# Edits to a minibinder against an RNA-binding S4 domain-containing protein

The target is an RNA-binding S4 domain-containing protein from Sphingomonadales.

Target sequence: MTSQPVAPAVASLRIDRLLWMLRLAASRGAAQDIVATGHVRRNGQRVTRMAQPVCAGDVLTVPVGRSIRVIALDSLPARRGPAAEAQSHYRDLANHTQEKPIA

Starting binder sequence: LERELAEALRALNRYNRTGSERDRRDAERALERYGRAAREARAAAGGGERRRVRTYENVRKFFVEYFERRKRLHAAQ

A model of the two together, with the target as the first chain:
């Protein structure tokens, strides 16, 4: 860190760390395995790198366990916190058909 | 469009669990509804919204691929 702080306009995390921080994977290794399946998509693009940058506003398609999750990322987590904190950063489109961002 | 996405995903996850022909049909119909809604949204989308609609179209493509994979797995049982 050469005293160049990340500017407020930079809002990205590696997808493998993001999955772990959002509790979509139980460990960093599990997050990497999920990416390695080739079934993770970011904004419709196949994700092939563990280090793929992800930003607020991205839509992620993630195979989690035996299910597929689709999430809209509203903000980036700063750390892996409790489940409620993790959920505050994204909307699970598959599980929240009643959550409508209306006016 | 997000409604149709959610319905398709729920139907896919149910079919994944049950393997039943009824759930297979429900998933197929939900994917067709999603495709129709995405096509309509694309026709109506302005400049900035086109990228978002394209994202959801690509999500549907993944759902279709997943559905085909699950059908093969259930047929093997």
């Amino acid at each position: 860190m050469t005293s160049q702080p990340v500017a407020p306009a930079v809002a990205s995390l590696r997808i493998d760390r993001l999955l772990w921080m959002l509790r979509l994977a139980a460990s960093r290794g599990a997050a990497q395995d999920i990416v390695a399946t080739g079934h993770v998509r970011r904004n419709g693009q196949r994700v092939t790198r563990m280090a793929q940058p992800v930003c607020a506003g991205d839509v992620l398609t993630v195979p989690v366990g035996r299910s597929i999750r689709v999430i809209a990322l509203d903000s980036l987590p700063a750390r892996r916190g409790p489940a409620a904190e993790a959920q505050s950063h994204y909307r699970d489109l598959a599980n929240h058909t009643q959550e409508k961002p209306i006016a | 469009l997000e409604r149709e996405l959610a319905e398709a995903l729920r139907a896919l996850n149910r079919y994944n669990r049950t393997g039943s022909e009824r759930d297979r049909r429900d998933a197929e119909r939900a994917l067709e509804r999603y495709g129709r809604a995405a096509r309509e949204a694309r026709a109506a989308a302005g400049g900035g919204e086109r990228r978002r609609v394209r994202t959801y179209e690509n999500v549907r493509k993944f759902f279709v691929e997943y559905f085909e994979r699950r059908k093969r797995l259930h047929a093997a049982q």

All structures and binding outcomes described here are computed predictions, and none comes from an assay.

## Trial 1: p.Arg3Gln/p.Thr55Tyr/p.Val59Leu/p.Arg69Tyr

Applied to the starting design, p.Arg3Gln/p.Thr55Tyr/p.Val59Leu/p.Arg69Tyr is predicted to impair binding. Beforehand, binder Arg3 in helix 1 lies near the like-charged target Lys100. In helix 3, Thr55 rests against target Asn43 and Val59, while binder Val59 and Arg69 only graze target Thr61 and His39, respectively. The variant cannot be placed reliably, and no single edit can be blamed. The parent sequence, meaning the best design so far, is unchanged.

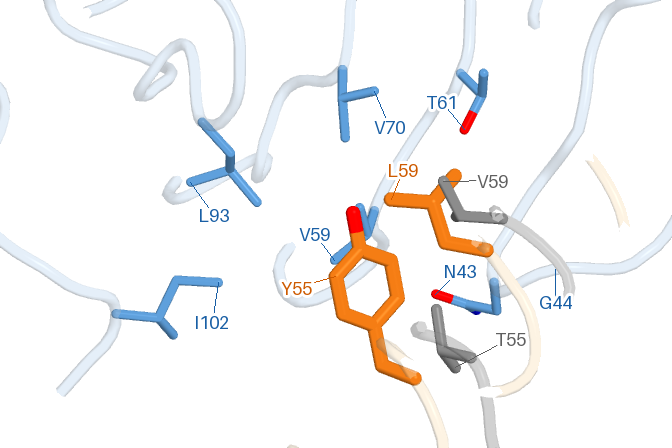
Edits p.Thr55Tyr/p.Val59Leu, with old side chains in gray, new ones in orange, and target residues including Asn43, Val59 and Thr61 in blue. Dashes in these pictures mark polar contacts in a single prediction; only those that persist from model to model count as bonds in the text.

## Trial 2: p.Phe62Asp/p.Tyr66Asp

Computed binding goes down sharply with p.Phe62Asp/p.Tyr66Asp. In helix 3 of the parent sequence, Phe62 covers target Arg41, Thr61 and Ile68, and Tyr66 also meets Ile68. Small carboxylates probably cannot replace this aromatic packing, although the variant yields no dependable complex to inspect. Both edits are dropped.

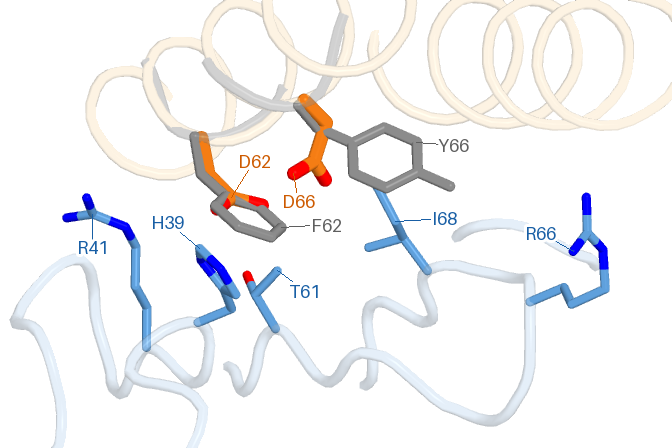
Edits p.Phe62Asp/p.Tyr66Asp, overlaid on the earlier pose near target Arg41, Thr61 and Ile68.

## Trial 3: p.Phe62Asp

Alone, p.Phe62Asp has a negative predicted effect, though a smaller one than the pair. The ring lying against target Arg41, Thr61 and Ile68 is gone, and the binder's placement becomes uncertain. Aspartate could in principle pair with arginine, but in this sequence that apparently does not offset the lost packing. Binder Phe62 stays.

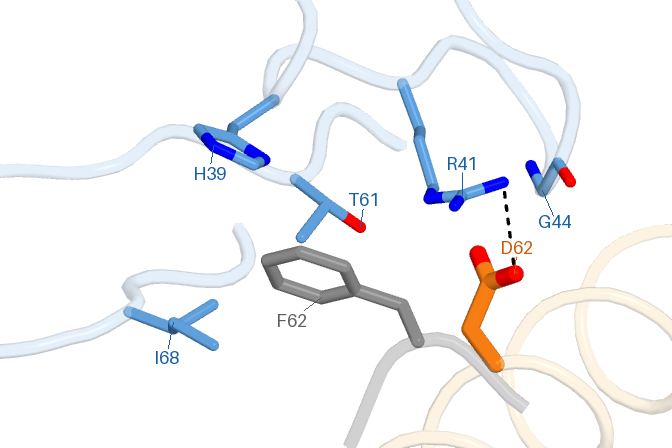
Edit p.Phe62Asp beside target Arg41, Thr61 and Ile68.

## Trial 4: p.Ala6Val/p.Arg60His

The pair p.Ala6Val/p.Arg60His is predicted to improve binding and gives the new parent sequence. In helix 1, Ala6 touches target Thr97, whereas Val6 meets target Leu93, as binder Glu2 now does too. Position 60 in helix 3 makes no lasting target contact with either side chain. Added hydrophobic contact from valine is a plausible cause, but neither edit is tested alone.

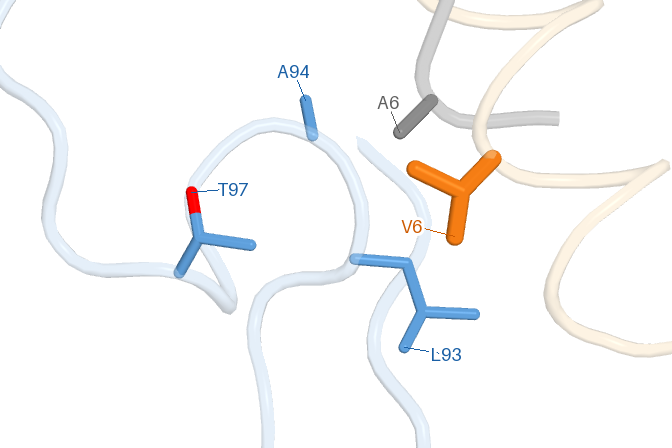
Edit p.Ala6Val with target Leu93, Ala94 and Thr97.

## Trial 5: p.Arg69Tyr

With p.Arg69Tyr, computed binding goes down, and the edit is set aside. Neither arginine nor tyrosine at this helix 3 position holds a consistent target contact here. Binder Glu2 loses its packing against target Leu93, but the local contacts do not explain the result.

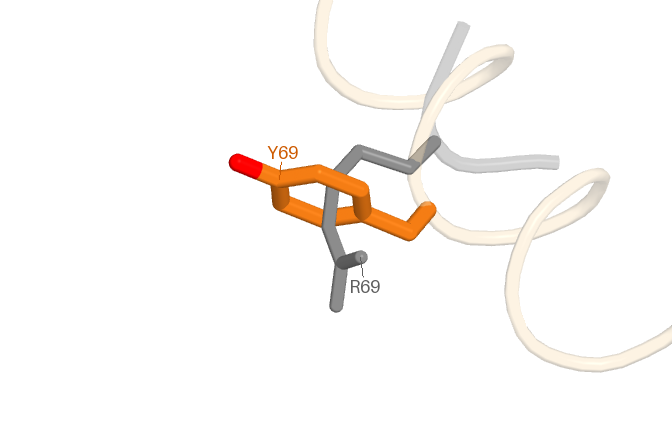
Edit p.Arg69Tyr, with no target residue near enough to draw.

## Trial 6: p.Leu9Asn/p.Phe63Tyr

The predicted effect of p.Leu9Asn/p.Phe63Tyr is strongly negative. Binder Leu9 in helix 1 nestles among target Ile68, Val70, Leu93 and Ala94, and Phe63 in helix 3 joins it at Ile68 and Val70. Both edits bring polar groups to this nonpolar patch, which may be why no credible binding mode emerges. The parent sequence stands.

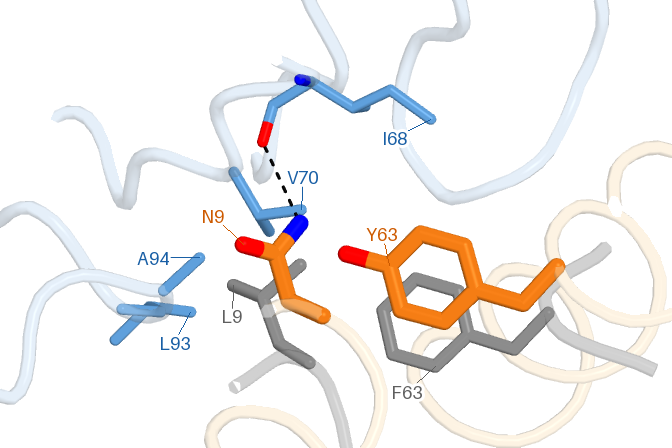
Edits p.Leu9Asn/p.Phe63Tyr with target Ile68, Val70, Leu93 and Ala94.

## Trial 7: p.Phe62Asp

Repeated on the parent sequence that now carries Val6 and His60, p.Phe62Asp is predicted to impair binding severely. Binder Phe62 here lies against target Arg41 and Thr61, while the aspartate variant has no well-defined position. The ring still seems necessary in these surroundings and is retained.

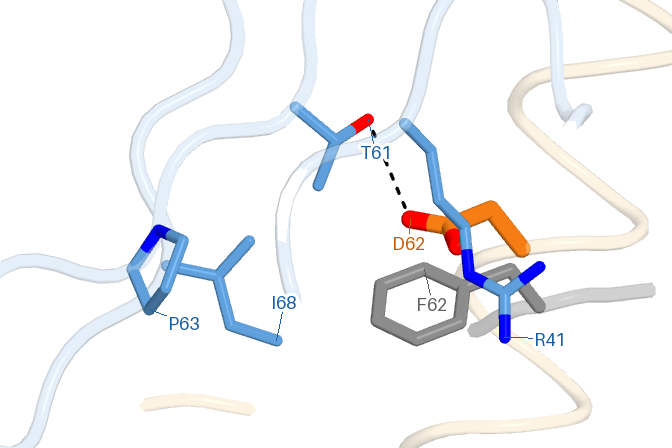
Edit p.Phe62Asp near target Arg41, Thr61, Pro63 and Ile68.

## Trial 8: p.Leu9Asn

Computed binding falls steeply with p.Leu9Asn alone, so the edit is discarded. Leucine's contacts with target Ile68, Val70, Leu93 and Ala94 give way to an unresolved interface. Asparagine is similar in size, but burying its amide is costly without a hydrogen-bond partner, which it may lack in this sequence.

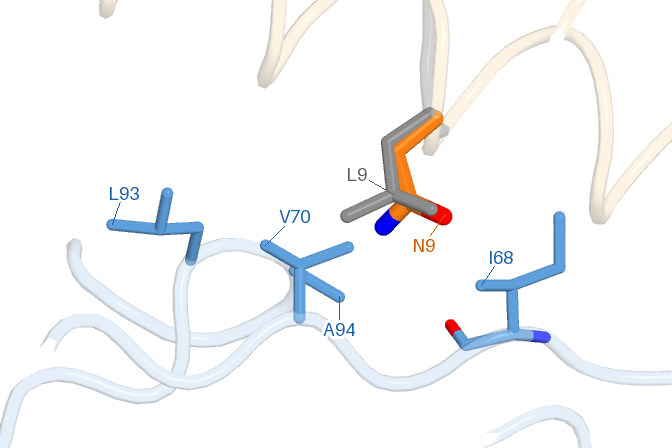
Edit p.Leu9Asn, overlaid on the earlier pose beside target Ile68, Val70, Leu93 and Ala94.

## Trial 9: p.Glu2Ala

The edit p.Glu2Ala has a large negative predicted effect. At the start of helix 1, Glu2 forms a salt bridge with target Arg91 and leans on target Leu93. Alanine keeps no stable contact, which suggests that glutamate's charge, reach or both matter in this pose. Glu2 remains.

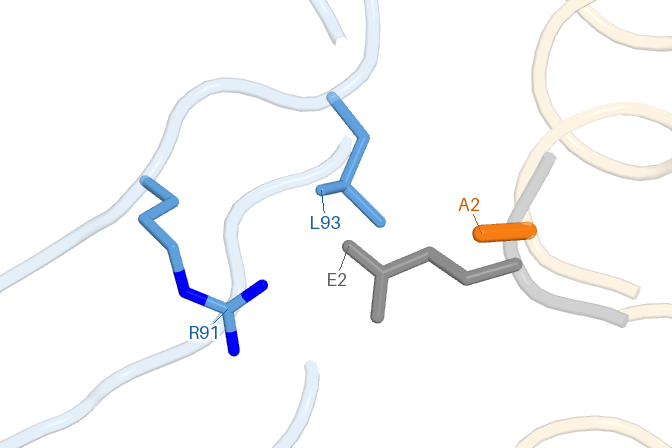
Edit p.Glu2Ala with target Arg91 and Leu93.

## Trial 10: p.Phe63Trp

Introducing p.Phe63Trp is predicted to impair binding greatly. Binder Phe63 fits against target Ile68 and Val70, but the tryptophan variant cannot be positioned with confidence. Since both residues are aromatic, the larger indole may simply be too bulky here. The edit is not kept.

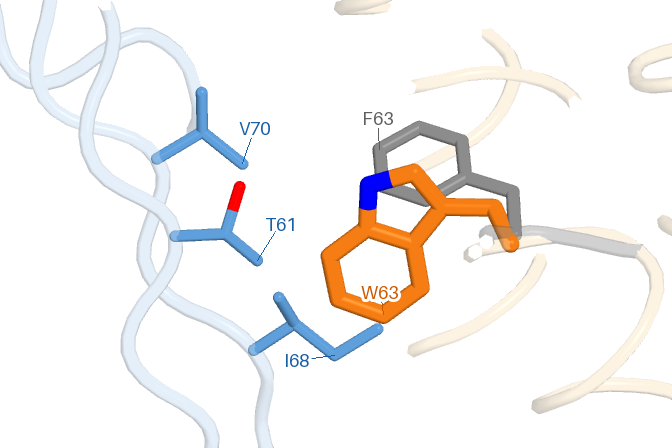
Edit p.Phe63Trp, overlaid on the earlier pose near target Thr61, Ile68 and Val70.

## Trial 11: p.Glu2Ser/p.Asn16Asp/p.Thr55Glu/p.Tyr66Asp

Under p.Glu2Ser/p.Asn16Asp/p.Thr55Glu/p.Tyr66Asp, computed binding goes far down, and the parent sequence is retained. Each replaced residue touches the target: Glu2 at Arg91 and Leu93, Asn16 by a hydrogen bond to the Arg66 backbone, Thr55 at Asn43 and Val59, and Tyr66 at Ile68. The new contacts are unknown, and each edit's share in the loss cannot be separated.

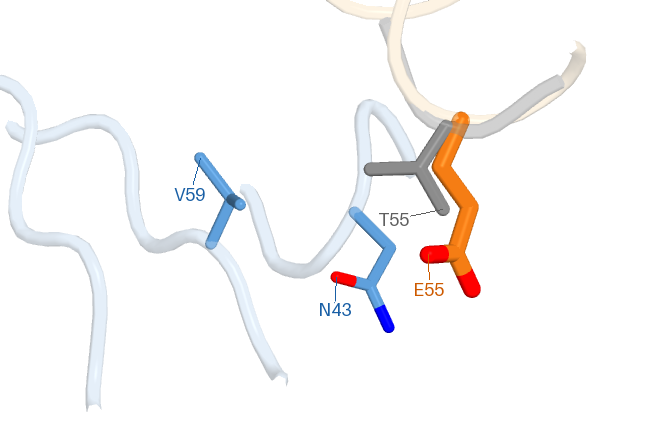
Edit p.Thr55Glu, overlaid on the earlier pose beside target Asn43 and Val59.

## Trial 12: p.Leu9Asn/p.Phe62Asp/p.Phe63Tyr/p.Arg69Tyr

Together, p.Leu9Asn/p.Phe62Asp/p.Phe63Tyr/p.Arg69Tyr are predicted to improve binding greatly, and all four enter the parent sequence. The binder shifts on the target. Asn9 trades leucine's broad packing for a hydrogen bond to the target Ile68 backbone, while still touching Ala94. Asp62 stays against target Arg41 and Thr61, adding a salt bridge to the former and a hydrogen bond to the latter. Tyr63 keeps target Ile68 but not Val70, and Tyr69 reaches target His39, where arginine had no lasting contact.

Elsewhere, binder Leu5 and Val6 settle on target Ala94, and binder Asn58 hydrogen-bonds to the target Asn43 backbone. Binder Glu2 and Val6 leave target Leu93, and the Glu2 salt bridge is lost.

Three of these edits lowered computed binding singly, and p.Phe63Tyr did so in a pair. They likely depend on one another, with the shifted pose supplying partners for the polar side chains.

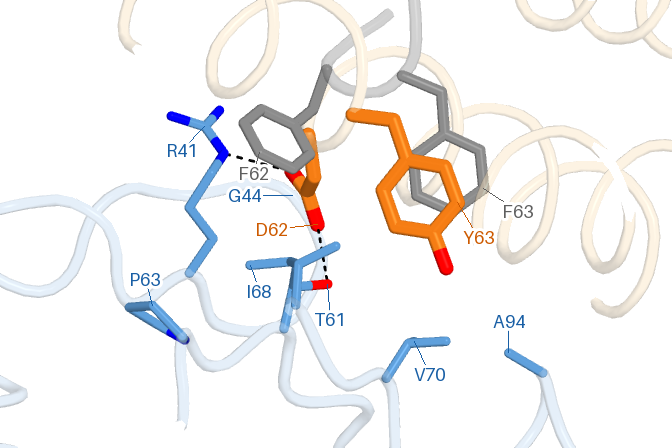
Edits p.Phe62Asp/p.Phe63Tyr with target Arg41, Thr61, Ile68 and Val70.

## Trial 13: p.Arg70Phe

Computed binding goes up with p.Arg70Phe, which is carried forward. Arg70 in helix 3 has no persistent partner, whereas phenylalanine lies against target Ile68, plausibly shielding that hydrophobic side chain. Binder Tyr63 moves from target Ile68 to Val70, and binder Asn16 and Tyr66 gain hydrogen bonds to the backbones of target Arg66 and His39, respectively.

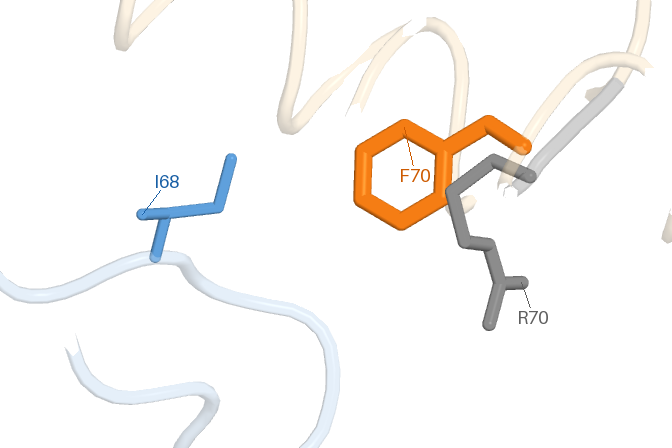
Edit p.Arg70Phe next to target Ile68.

## Trial 14: p.Asn9Asp/p.Arg10Glu/p.Asn13Asp/p.Tyr66Asp

For p.Asn9Asp/p.Arg10Glu/p.Asn13Asp/p.Tyr66Asp, the predicted effect is strongly negative, and the set is rejected. In the parent sequence, Asn9 and Asn13 hydrogen-bond to the target Ile68 backbone, and Arg10 has no regular contact. Binder Tyr66 spans target His39, Thr61, Pro63 and Ile68. The variant has no trustworthy pose. Losing that ring or burying new charge could be responsible.

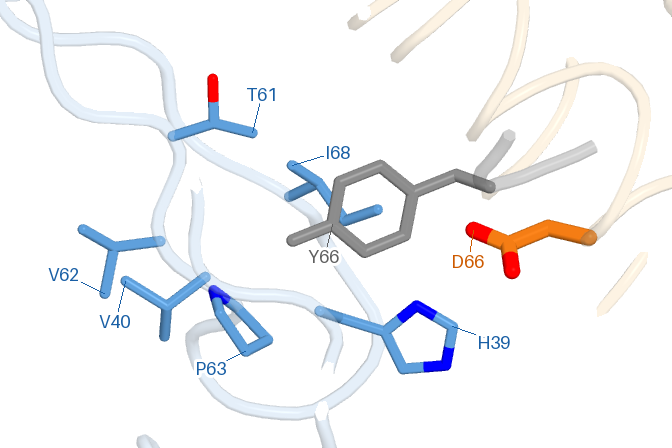
Edit p.Tyr66Asp with target His39, Thr61, Pro63 and Ile68.

## Trial 15: p.Asn13Asp

By itself, p.Asn13Asp has a positive predicted effect and joins the parent sequence. Aspartate at this helix 1 position preserves asparagine's contact with target Ser67 and its hydrogen bond to the Ile68 backbone. It also gains a hydrogen bond to target His96, probably because a carboxylate is a stronger acceptor of nearly the same shape.

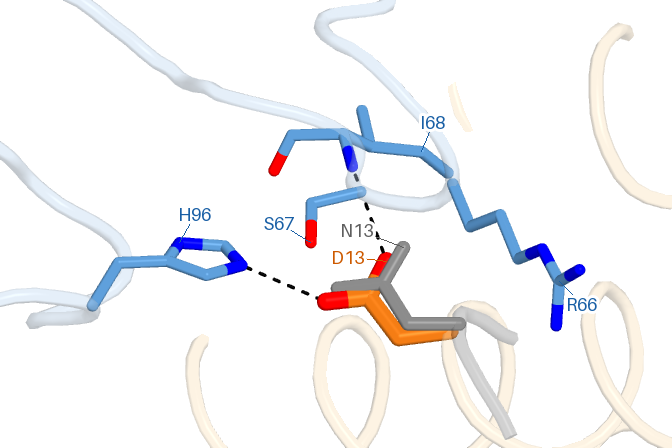
Edit p.Asn13Asp with target Ser67, Ile68 and His96.

## Trial 16: p.Asp62Asn

The edit p.Asp62Asn is predicted to impair binding severely and is not adopted. Asparagine still touches target Arg41 and hydrogen-bonds to Thr61, but loses the salt bridge and the packing on Thr61. Binder Glu65 now pairs with Arg41, and binder Lys61 no longer crowds that positive charge, yet these changes do not compensate. The negative charge appears to matter specifically at position 62.

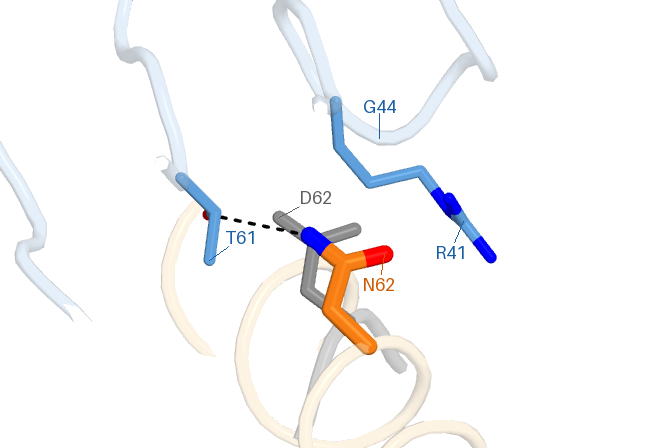
Edit p.Asp62Asn with target Arg41, Gly44 and Thr61.

## Trial 17: p.Tyr69Arg

Computed binding drops sharply with the reversion p.Tyr69Arg, so Tyr69 stays. Its ring lies against target His39, whereas arginine finds no stable partner. Contacts also disappear between binder Val6 and target Asn95, binder Asp13 and target His96, and binder Glu65 and target Arg41. Taken with trial 5, this suggests that tyrosine helps only when the pose brings it to His39.

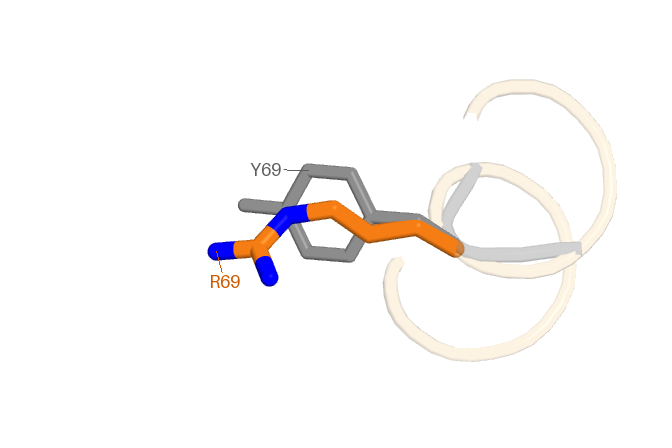
Edit p.Tyr69Arg, with the old binder overlaid on the new pose and no target residue near enough to draw.

## The final design and what the target favors

The best design comes from trial 15. Its modelled interface is confident, and its predicted binding is far better than at the start. It carries p.Ala6Val/p.Leu9Asn/p.Asn13Asp/p.Arg60His/p.Phe62Asp/p.Phe63Tyr/p.Arg69Tyr/p.Arg70Phe.

Final binder sequence: LERELVEANRALDRYNRTGSERDRRDAERALERYGRAAREARAAAGGGERRRVRTYENVHKDYVEYFEYFKRLHAAQ

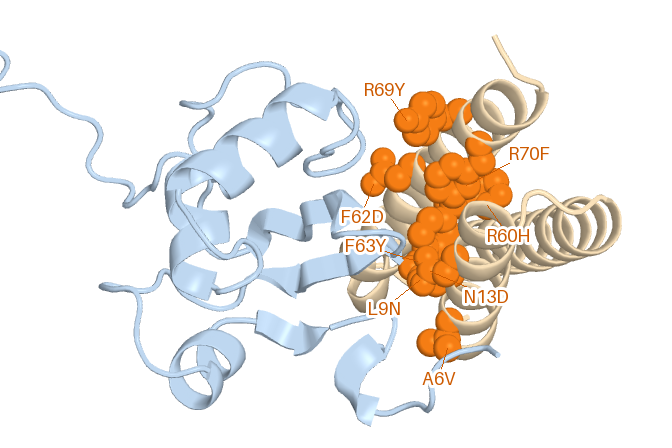
The final complex, with the target in pale blue, the binder in pale orange and side chains that differ from the start as orange spheres.

In helix 1, the predictions favor nonpolar Leu5 and Val6 around target Ala94, followed by short polar side chains. Asn9, Asp13 and Asn16 hydrogen-bond to the target backbone at Ile68 or Arg66, and Asp13 also engages target His96. In helix 3, they favor aspartate at position 62, facing target Arg41 and Thr61. Aromatic rings at binder positions 63, 66, 69 and 70 cover target His39, Ile68 and Val70.

The predictions disfavor neutralizing Asp62 or restoring Arg69 in this arrangement, and tryptophan at position 63 in the earlier one. Every variant with aspartate at binder position 66 also fares poorly, though that edit is never isolated. Polar residues at positions 9 and 62 are favored together, alongside Tyr63 and Tyr69, but not as lone replacements in the earlier hydrophobic interface.